# Nanobody variants against the tail assembly chaperone

Target, the tail assembly chaperone: MATEIYKTKDIILSDGTVVEISPLKIKYLRKIMDSFENVKNAKGDLAAISALTECARICMEQFKPEIAVSVEVLEDSVSLDTIYDILDIGAGIKLKKDSEESVKDQAQKSGSTWEELDIAKLESEVFLLGIWKNYDELERSLALPELMSLLSQKRENDYDNKKFFAAIQGIDLDKNVKKTNAWEDMKARVFSKGQAKDSSDILALQGINAQQAGFGIGLGLDYEQVKS

Starting nanobody, numbered sequentially along the chain: QVQLQESGGGLVQPGGSLRLSCAASGFTFSDAVMSWVRQAPGEGREWVSSIKTNTGTTYYADSVKGRFTIARDNVKNTLYLLMDSLKSDDTAVYYCARQDLYSPYPNYDYWGQGTQVTVSS

A model of the two together, with the target as the first chain:
């Protein structure tokens, strides 16, 4: 899949089939958000690992449902290292397998990242594009990185439309422009294809902390950034 | 029509080497996931090795790592398995198989007829 929006990773199953893991469709991501609380509330490391395996099982409902029928079947098909990869790429949950920090303690840090995003509000804004029949269709077809990419473009288009209509009515939305060549500055900006080409427009629209939490690879803050 | 034909099996002494080939036709071999799977007498099928033919990325079962090498030739549409340091436990029928990339979920959809490898003194 496109590496400019999100990354993927191939995993190998015990039967030798290669499965490409990508970010979850929002439908499945919502199940992970609910299930991940069990990792945080687990009593002991073994229970925490079992709860993580359940989260990975939910991820695999999207990628190979045959092995996602139960935790036991999944455990026969993948190693623990592979479970960490599934969670990282699919759900944006970054855990270290050889950390001195317990799985439960690591999960506390990762789980808080999702609470900074109001996915339903973001979905509603993109839904106004009129492409989907209902929210169920939208949530089955989009992963969160794709939603954020569409939202960024929609917000840019909406702002350009406001500038156009304001200009027709004699209103300059760029009111700090004191020079008569504002039109030339706007044309140069458009010619550069500049601000709409990369994720910095999303960062400008949502604030830096929320944008890093919502636009990075997957859904969560980078472990190192959160620690700093 | 997808066709997979293995060859190169035979009888070999322990510690010996053997090269298996699988001639492929009827699909775009250069954009596939190809595998070797073996079946010992009275046993289930055991995955041996896989390769992504477009990138050359390889995967090996733990039981064969360091001893077996999977390779492909996208010009000849041929999959290879180079087997070194063979043991009696490697005795099996070896199958070439293709992973179905057009189904929503990966699985093997075509198999060759198999070639016998026997490791015996």
């Amino acid at each position: 899949m496109a590496t400019e929006i999100y990354k993927t990773k191939d995993i190998i199953l015990s039967d030798g089939t290669v499965v490409e893991i990508s970010p979850l469709k929002i439908k499945y991501l919502r199940k992970i958000m609910d299930s991940f609380e069990n990792v945080k509330n687990a009593k002991g490391d073994l229970a925490a690992i079992s709860a993580l395996t359940e989260c990975a099982r939910i991820c695999m409902e999207q990628f190979k449902p045959e092995i996602a029928v139960s935790v036991e079947v999944l455990e026969d098909s993948v190693s623990l290292d592979t479970i960490y990869d599934i969670l990282d790429i699919g759900a944006g949950i970054k855990l270290k397998k050889d950390s001195e920090e317990s799985v439960k303690d690591q999960a506390q840090k990762s789980g808080s990242t999702w609470e900074e995003l109001d996915i339903a509000k973001l979905e509603s804004e993109v839904f106004l594009l009129g492409i989907w029949k209902n929210y169920d269709e939208l949530e089955r077809s989009l992963a969160l990185p794709e939603l954020m990419s569409l939202l960024s473009q929609k917000r840019e288009n909406d702002y350009d439309n406001k500038k156009f209509f304001a200009a027709i009515q004699g209103i300059d939305l760029d009111k700090n422009v004191k020079k008569t060549n504002a039109w030339e500055d706007m044309k140069a900006r458009v010619f550069s294809k500049g601000q709409a080409k990369d994720s910095s427009d999303i960062l400008a629209l949502q604030g830096i902390n929320a944008q890093q939490a919502g636009f990075g690879i997957g859904l969560g803050l980078d472990y190192e950034q959160v620690k700093s | 029509q997808v066709q997979l034909q293995e060859s190169g099996g035979g009888l070999v002494q322990p510690g010996g080497s053997l090269r298996l080939s699988c001639a492929a036709s009827g699909f775009t071999f250069s954009d596939a996931v190809m595998s070797w799977v073996r079946q010992a007498p009275g046993e289930g099928r055991e995955w041996v090795s896989s390769i992504k033919t477009n990138t050359g990325t390889t995967y090996y079962a733990d039981s064969v790592k360091g001893r077996f090498t999977i390779a492909r030739d996208n010009v000849k549409n041929t999959l290879y398995l180079l087997m070194d340091s063979l043991k009696s436990d490697d005795t099996a029928v070896y199958y070439c198989a293709r992973q179905d990339l057009y189904s929503p979920y990966p699985n093997y959809d075509y198999w060759g007829q198999g070639t016998q490898v026997t490791v015996s003194s």

All structures and binding effects described here were computed, and none was measured.

## Q99R

Given Q99R, the variant was expected to bind far more weakly than the starting design, the initial reference. In CDR3, Q99 had rested against target strand residues T17 and V18 and hydrogen-bonded to the V18 backbone. With arginine, no reliable binding mode emerged. The longer, charged side chain probably could not reproduce the amide's fit.

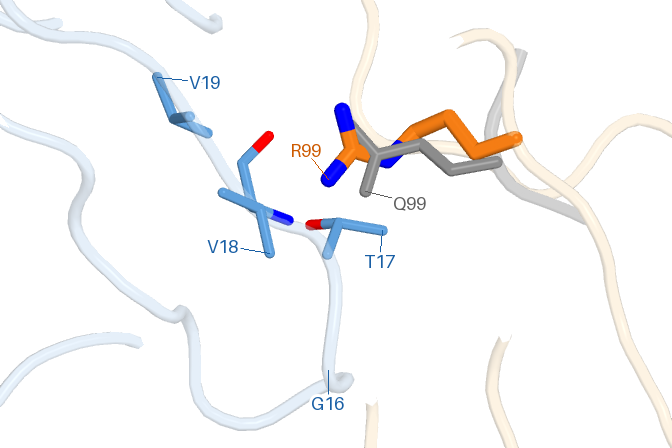
Q99R laid onto the reference pose, with the old side chain gray, the new one orange and target G16, T17, V18 and V19 blue. In every panel, a dashed line is a polar contact in that particular model; the text counts only contacts that most of the models share.

## Q99W

After Q99W, the binder showed a large predicted loss in affinity relative to the reference and could not be placed with confidence. Tryptophan offered more surface to target T17 and V18, but its rigid ring was presumably a poor substitute for a slender amide bonded to the backbone.

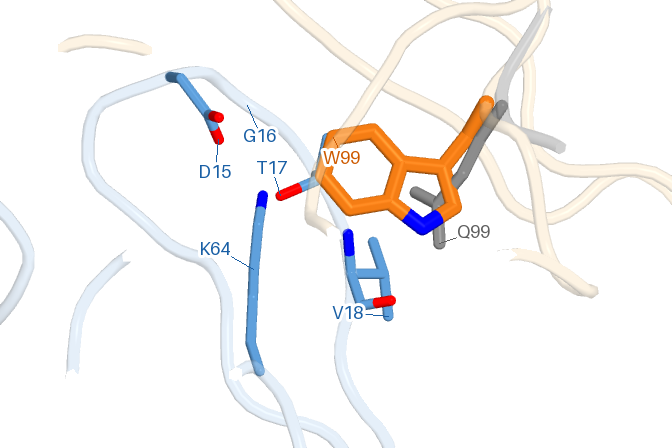
Q99W laid onto the reference pose, near target G16, T17, V18 and K64.

## Y59A

Following Y59A, the target was predicted to be bound far worse than by the reference. This CDR2 tyrosine had covered target I12 and V18, a hydrophobic patch on the strands. The variant's pose was uncertain, but a methyl group would likely leave much of that patch uncovered.

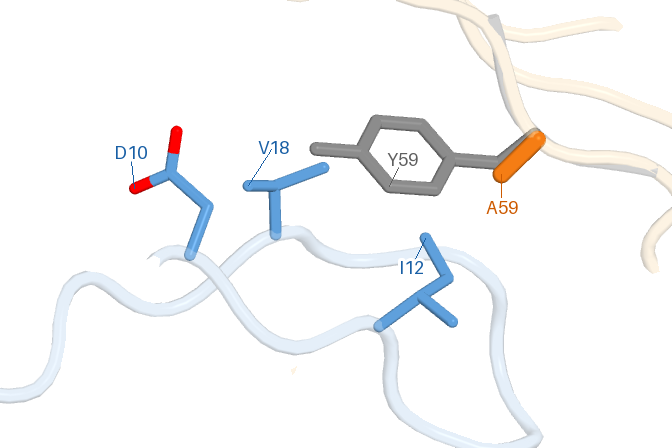
Y59A laid onto the reference pose, with target D10, I12 and V18.

## Y108T

With Y108T installed, the nanobody was modelled as a far inferior binder. In CDR3, Y108 had hydrogen-bonded to the backbone of target D15 and G16 while leaning on T17. Threonine gave no dependable pose. It kept a hydroxyl, but probably on too short a side chain to span the gap.

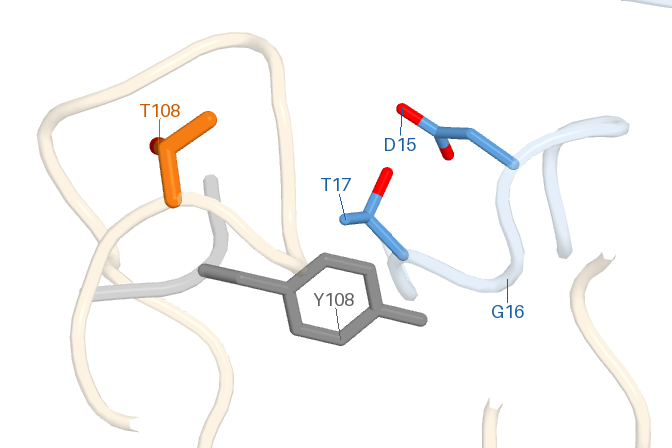
Y108T laid onto the reference pose, with target D15, G16 and T17.

## Y108R

Y108R seemed to diminish predicted affinity sharply, and left the binding geometry unresolved. Arginine had length and a charge complementary to target D15, yet these apparently could not replace the tyrosine's ring against target T17 and its hydroxyl at the neighbouring backbone.

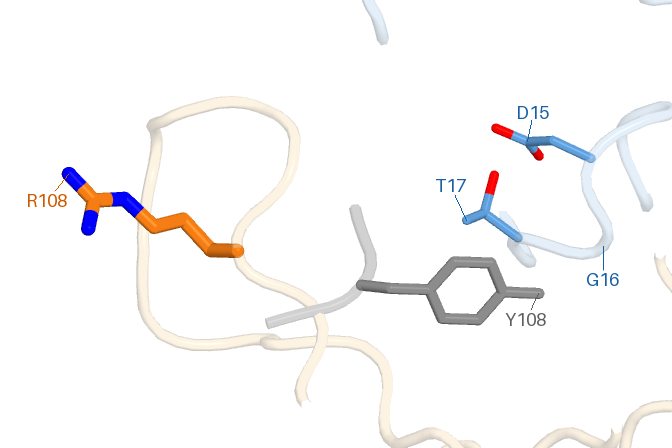
Y108R laid onto the reference pose, with target D15, G16 and T17.

## Y59L

Given Y59L, the variant was expected to fall far short of the reference in binding. Leucine preserved hydrophobic character where tyrosine had met target I12 and V18, but no trustworthy complex resulted. Together with Y59A, this suggested a need for tyrosine's reach or flat ring.

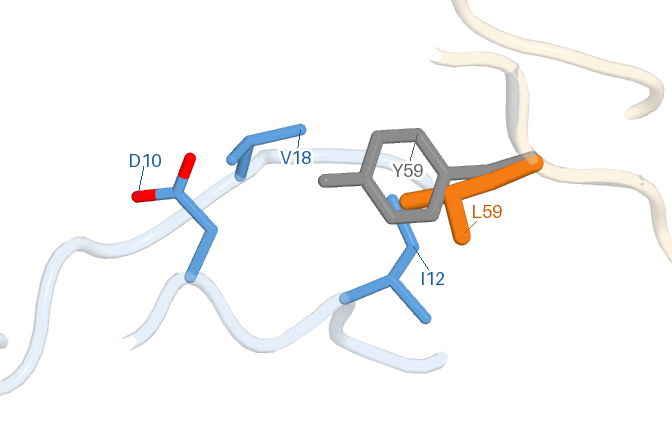
Y59L laid onto the reference pose, with target D10, I12 and V18.

## K52H

After K52H, computed affinity dropped far below that of the reference. In CDR2, K52 had lain against target D10 and formed a salt bridge with it. The variant had no well-defined pose. Histidine, shorter and mostly neutral, was unlikely to sustain the charge pair.

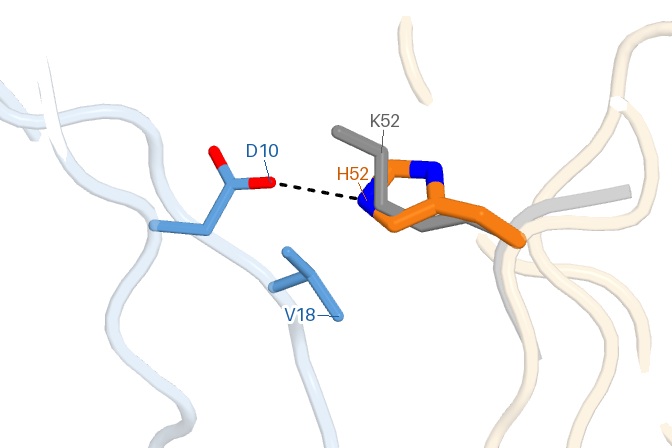
K52H with target D10 and V18.

## N107G

Following N107G, the target was predicted to be bound better than by the reference. In CDR3, N107 had only grazed target T17 and E66, and glycine likewise only brushed D15 and T17.

The larger changes lay elsewhere. Binder Y59 gained a hydrogen bond to target D10, binder S103 a backbone hydrogen bond to target K64, and binder P104 contact with target P65. Meanwhile, binder Y105 left target F63 and P65, and binder P106 left target V19. Glycine's backbone freedom may have let the loop settle more favorably. N107G was carried forward in the new reference.

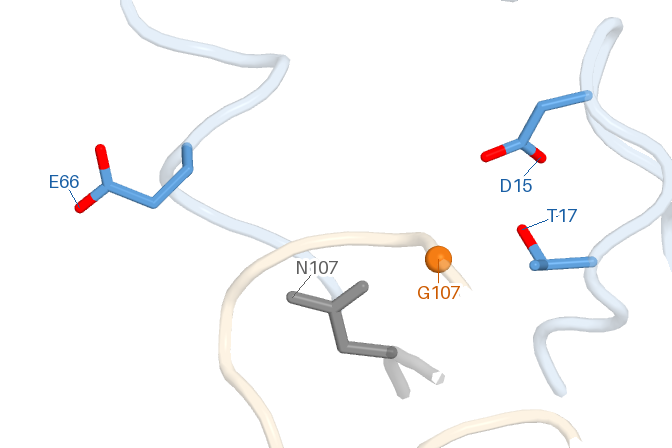
N107G with target D15, T17 and E66.

## S50I

With S50I installed, the nanobody was modelled as a superior binder to the N107G reference. In CDR2, serine's hydrogen bond to the target G16 backbone gave way to isoleucine's contacts with target I12, G16 and V18. Burying this hydrophobic patch plausibly outweighed the lost bond.

Binder Y59 traded packing against target V18 for D10, binder Q99 gained a hydrogen bond to the target G16 backbone, and binder L101 met target V18. Binder P104 and P106 lost packing against target E66 and L13, respectively. The reference became S50I/N107G.

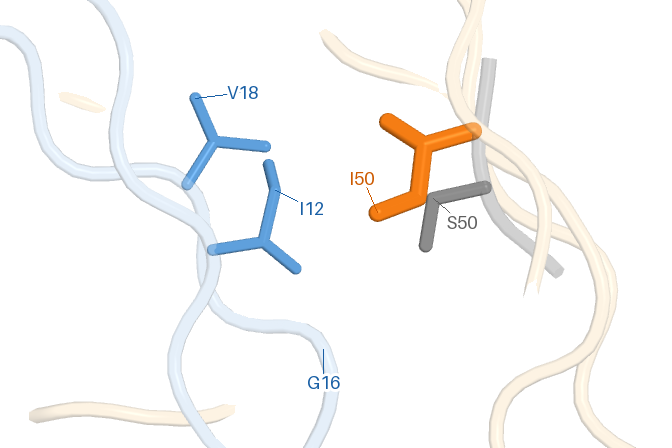
S50I with target I12, G16 and V18.

## Q99N

Q99N appeared to diminish predicted affinity. Glutamine had hydrogen-bonded to the backbone of target G16 and V18 and rested on T17, whereas asparagine scarcely reached them. The same amide on a chain one methylene shorter was apparently too distant. New contact between binder Y108 and target G16 did not make up the loss.

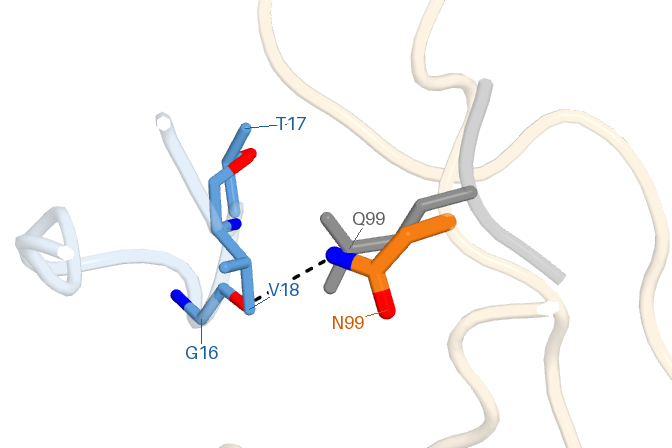
Q99N with target G16, T17 and V18.

## Q99R on S50I/N107G

Given Q99R, the variant was expected to fall far short of the reference in binding. No credible pose replaced the one in which glutamine had bonded to target G16 and V18. Arginine had now fared badly in both backgrounds, suggesting a mismatch with the strand itself.

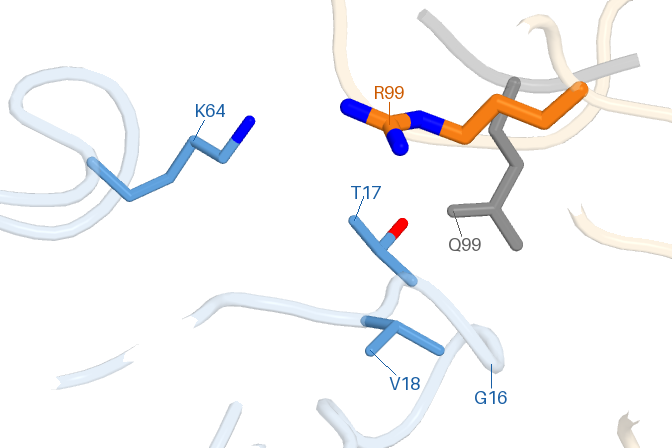
Q99R with target G16, T17, V18 and K64.

## Y102D

After Y102D, the binder showed approximate parity with the reference in predicted affinity. Both tyrosine and aspartate at this CDR3 position made only glancing contact with target K64, so the added negative charge apparently found no useful pairing. The edit was not kept.

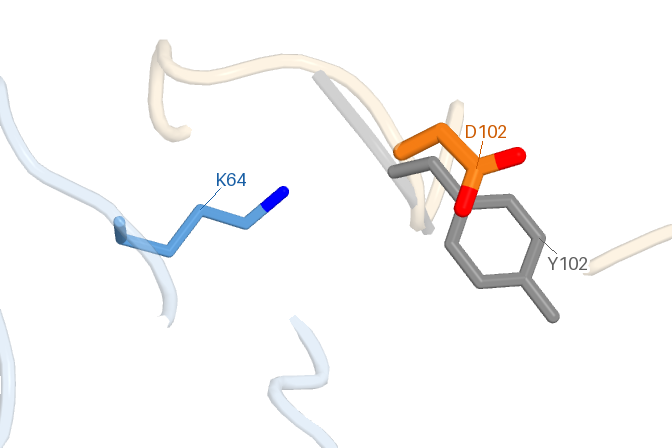
Y102D with target K64.

## L101I

Following L101I, the target was predicted to be bound about as well as by the reference. In CDR3, leucine had touched target V18 and made a backbone hydrogen bond to target K64, while isoleucine merely skimmed K64. The contacts did not explain why this cost so little. The reference was retained.

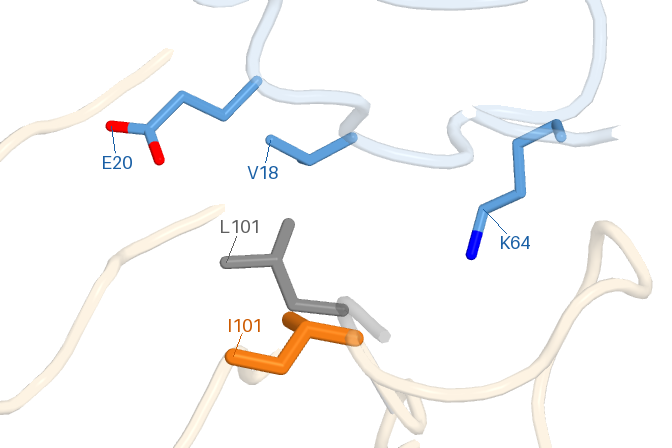
L101I with target V18, E20 and K64.

## P106L

With P106L installed, the nanobody was modelled as an inferior binder. The CDR3 proline had nestled against target T17 and the helix residue I67. Leucine contacted target K64, E66 and I67 and made a backbone hydrogen bond to E66. However, backbone bonds from binder L101 to target K64 and from binder P104 to target E66 disappeared. Proline's rigidity may have held the loop in register.

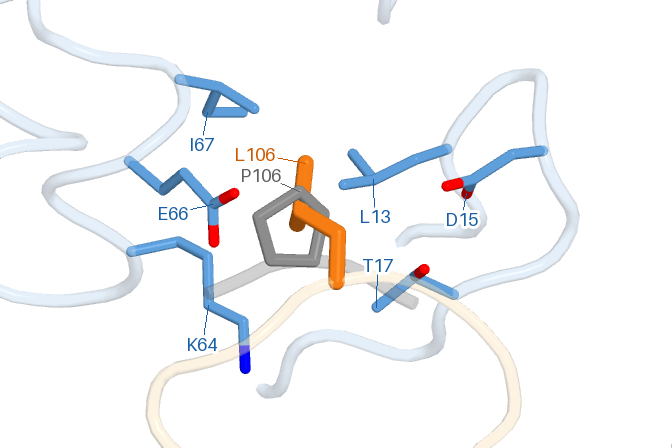
P106L with target T17, K64, E66 and I67.

## P106D

P106D seemed to diminish computed affinity greatly. Aspartate gave up proline's packing against target T17 and I67 and hardly met K64 or E66. Binder L101 and S103 lost their backbone bonds to target K64, as did binder P104 to target E66. Beyond removing the ring, placing a negative charge near E66 may explain why this edit fared worse than leucine.

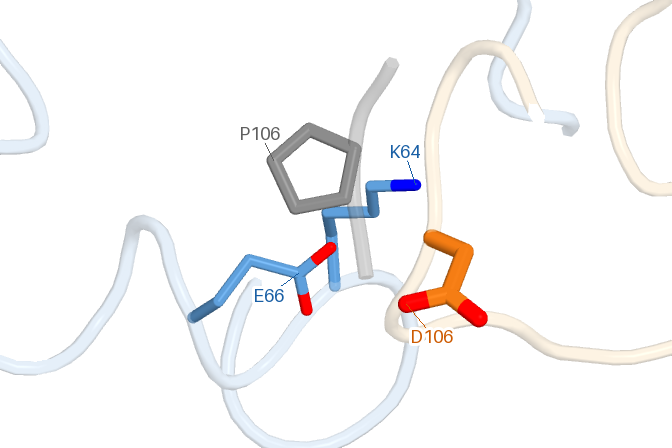
P106D with the reference binder laid onto the variant's pose, beside target K64 and E66.

## Y105F

Given Y105F, the variant was expected to roughly equal the reference in binding. Either ring at this CDR3 position lay against target E66, suggesting that the hydroxyl contributed little. The reference kept its tyrosine.

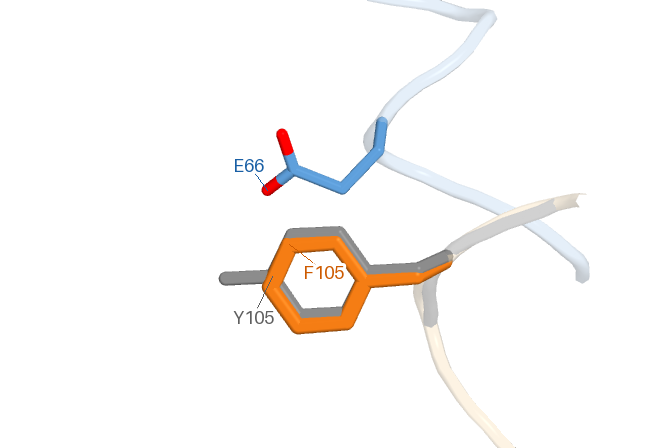
Y105F with target E66.

## Y108L

After Y108L, the binder showed a predicted loss in affinity relative to the reference. Tyrosine's hydrogen bond to the target D15 backbone vanished, and leucine only brushed target G16. Binder Q99 also lost its bond to G16, and binder L101 its packing against target V18 and backbone bond to K64. The tyrosine probably helped to position its CDR3 neighbours.

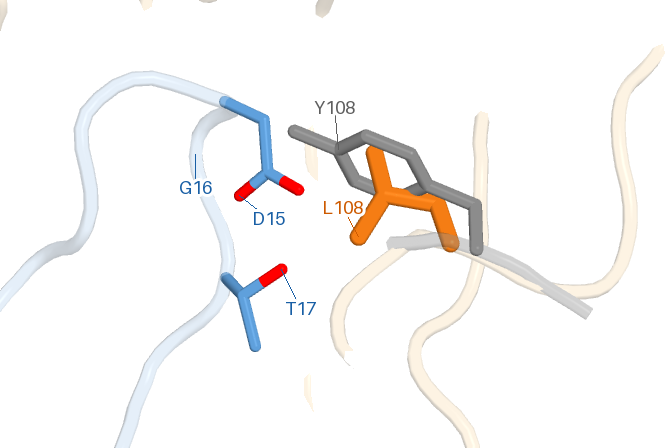
Y108L with target D15, G16 and T17.

## S50I/N107G and the target's preferences

The best design overall was S50I/N107G, predicted to bind far better than the start and modelled with a confident interface.

Final sequence: QVQLQESGGGLVQPGGSLRLSCAASGFTFSDAVMSWVRQAPGEGREWVSIIKTNTGTTYYADSVKGRFTIARDNVKNTLYLLMDSLKSDDTAVYYCARQDLYSPYPGYDYWGQGTQVTVSS

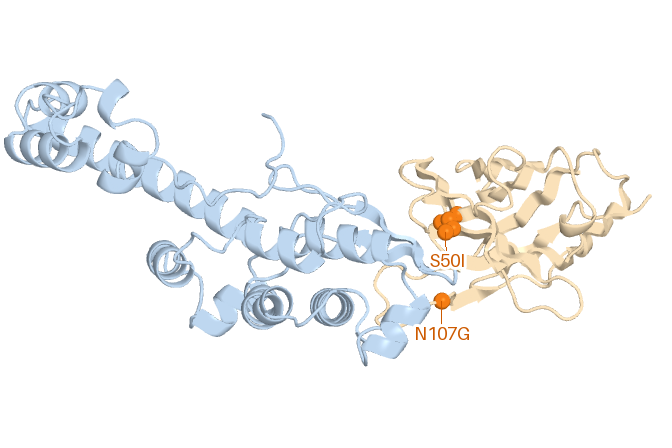
The whole final complex, with the target pale blue, the binder pale orange and the S50I and N107G positions as orange spheres.

Along the target's strands, the predictions favored hydrophobic cover for I12 and V18, supplied by binder V33, W47, I50 and Y59. Target D10 was met by a lysine salt bridge from binder position 52 and a tyrosine hydrogen bond from 59. The exposed target backbone at D15, G16 and V18 was best served by hydrogen-bonding side chains of matching reach: glutamine at binder position 99 and tyrosine at 108.

Toward target K64 through I67, the predictions favored a CDR3 that bonded through its own backbone, with proline at 106 and glycine at 107. Binder positions 101, 102 and 105 tolerated the edits tried without benefit. The predictions argued against shortening or enlarging binder Q99, replacing K52 with histidine, removing the aromatic side chains at 59 or 108, and replacing P106, especially with aspartate.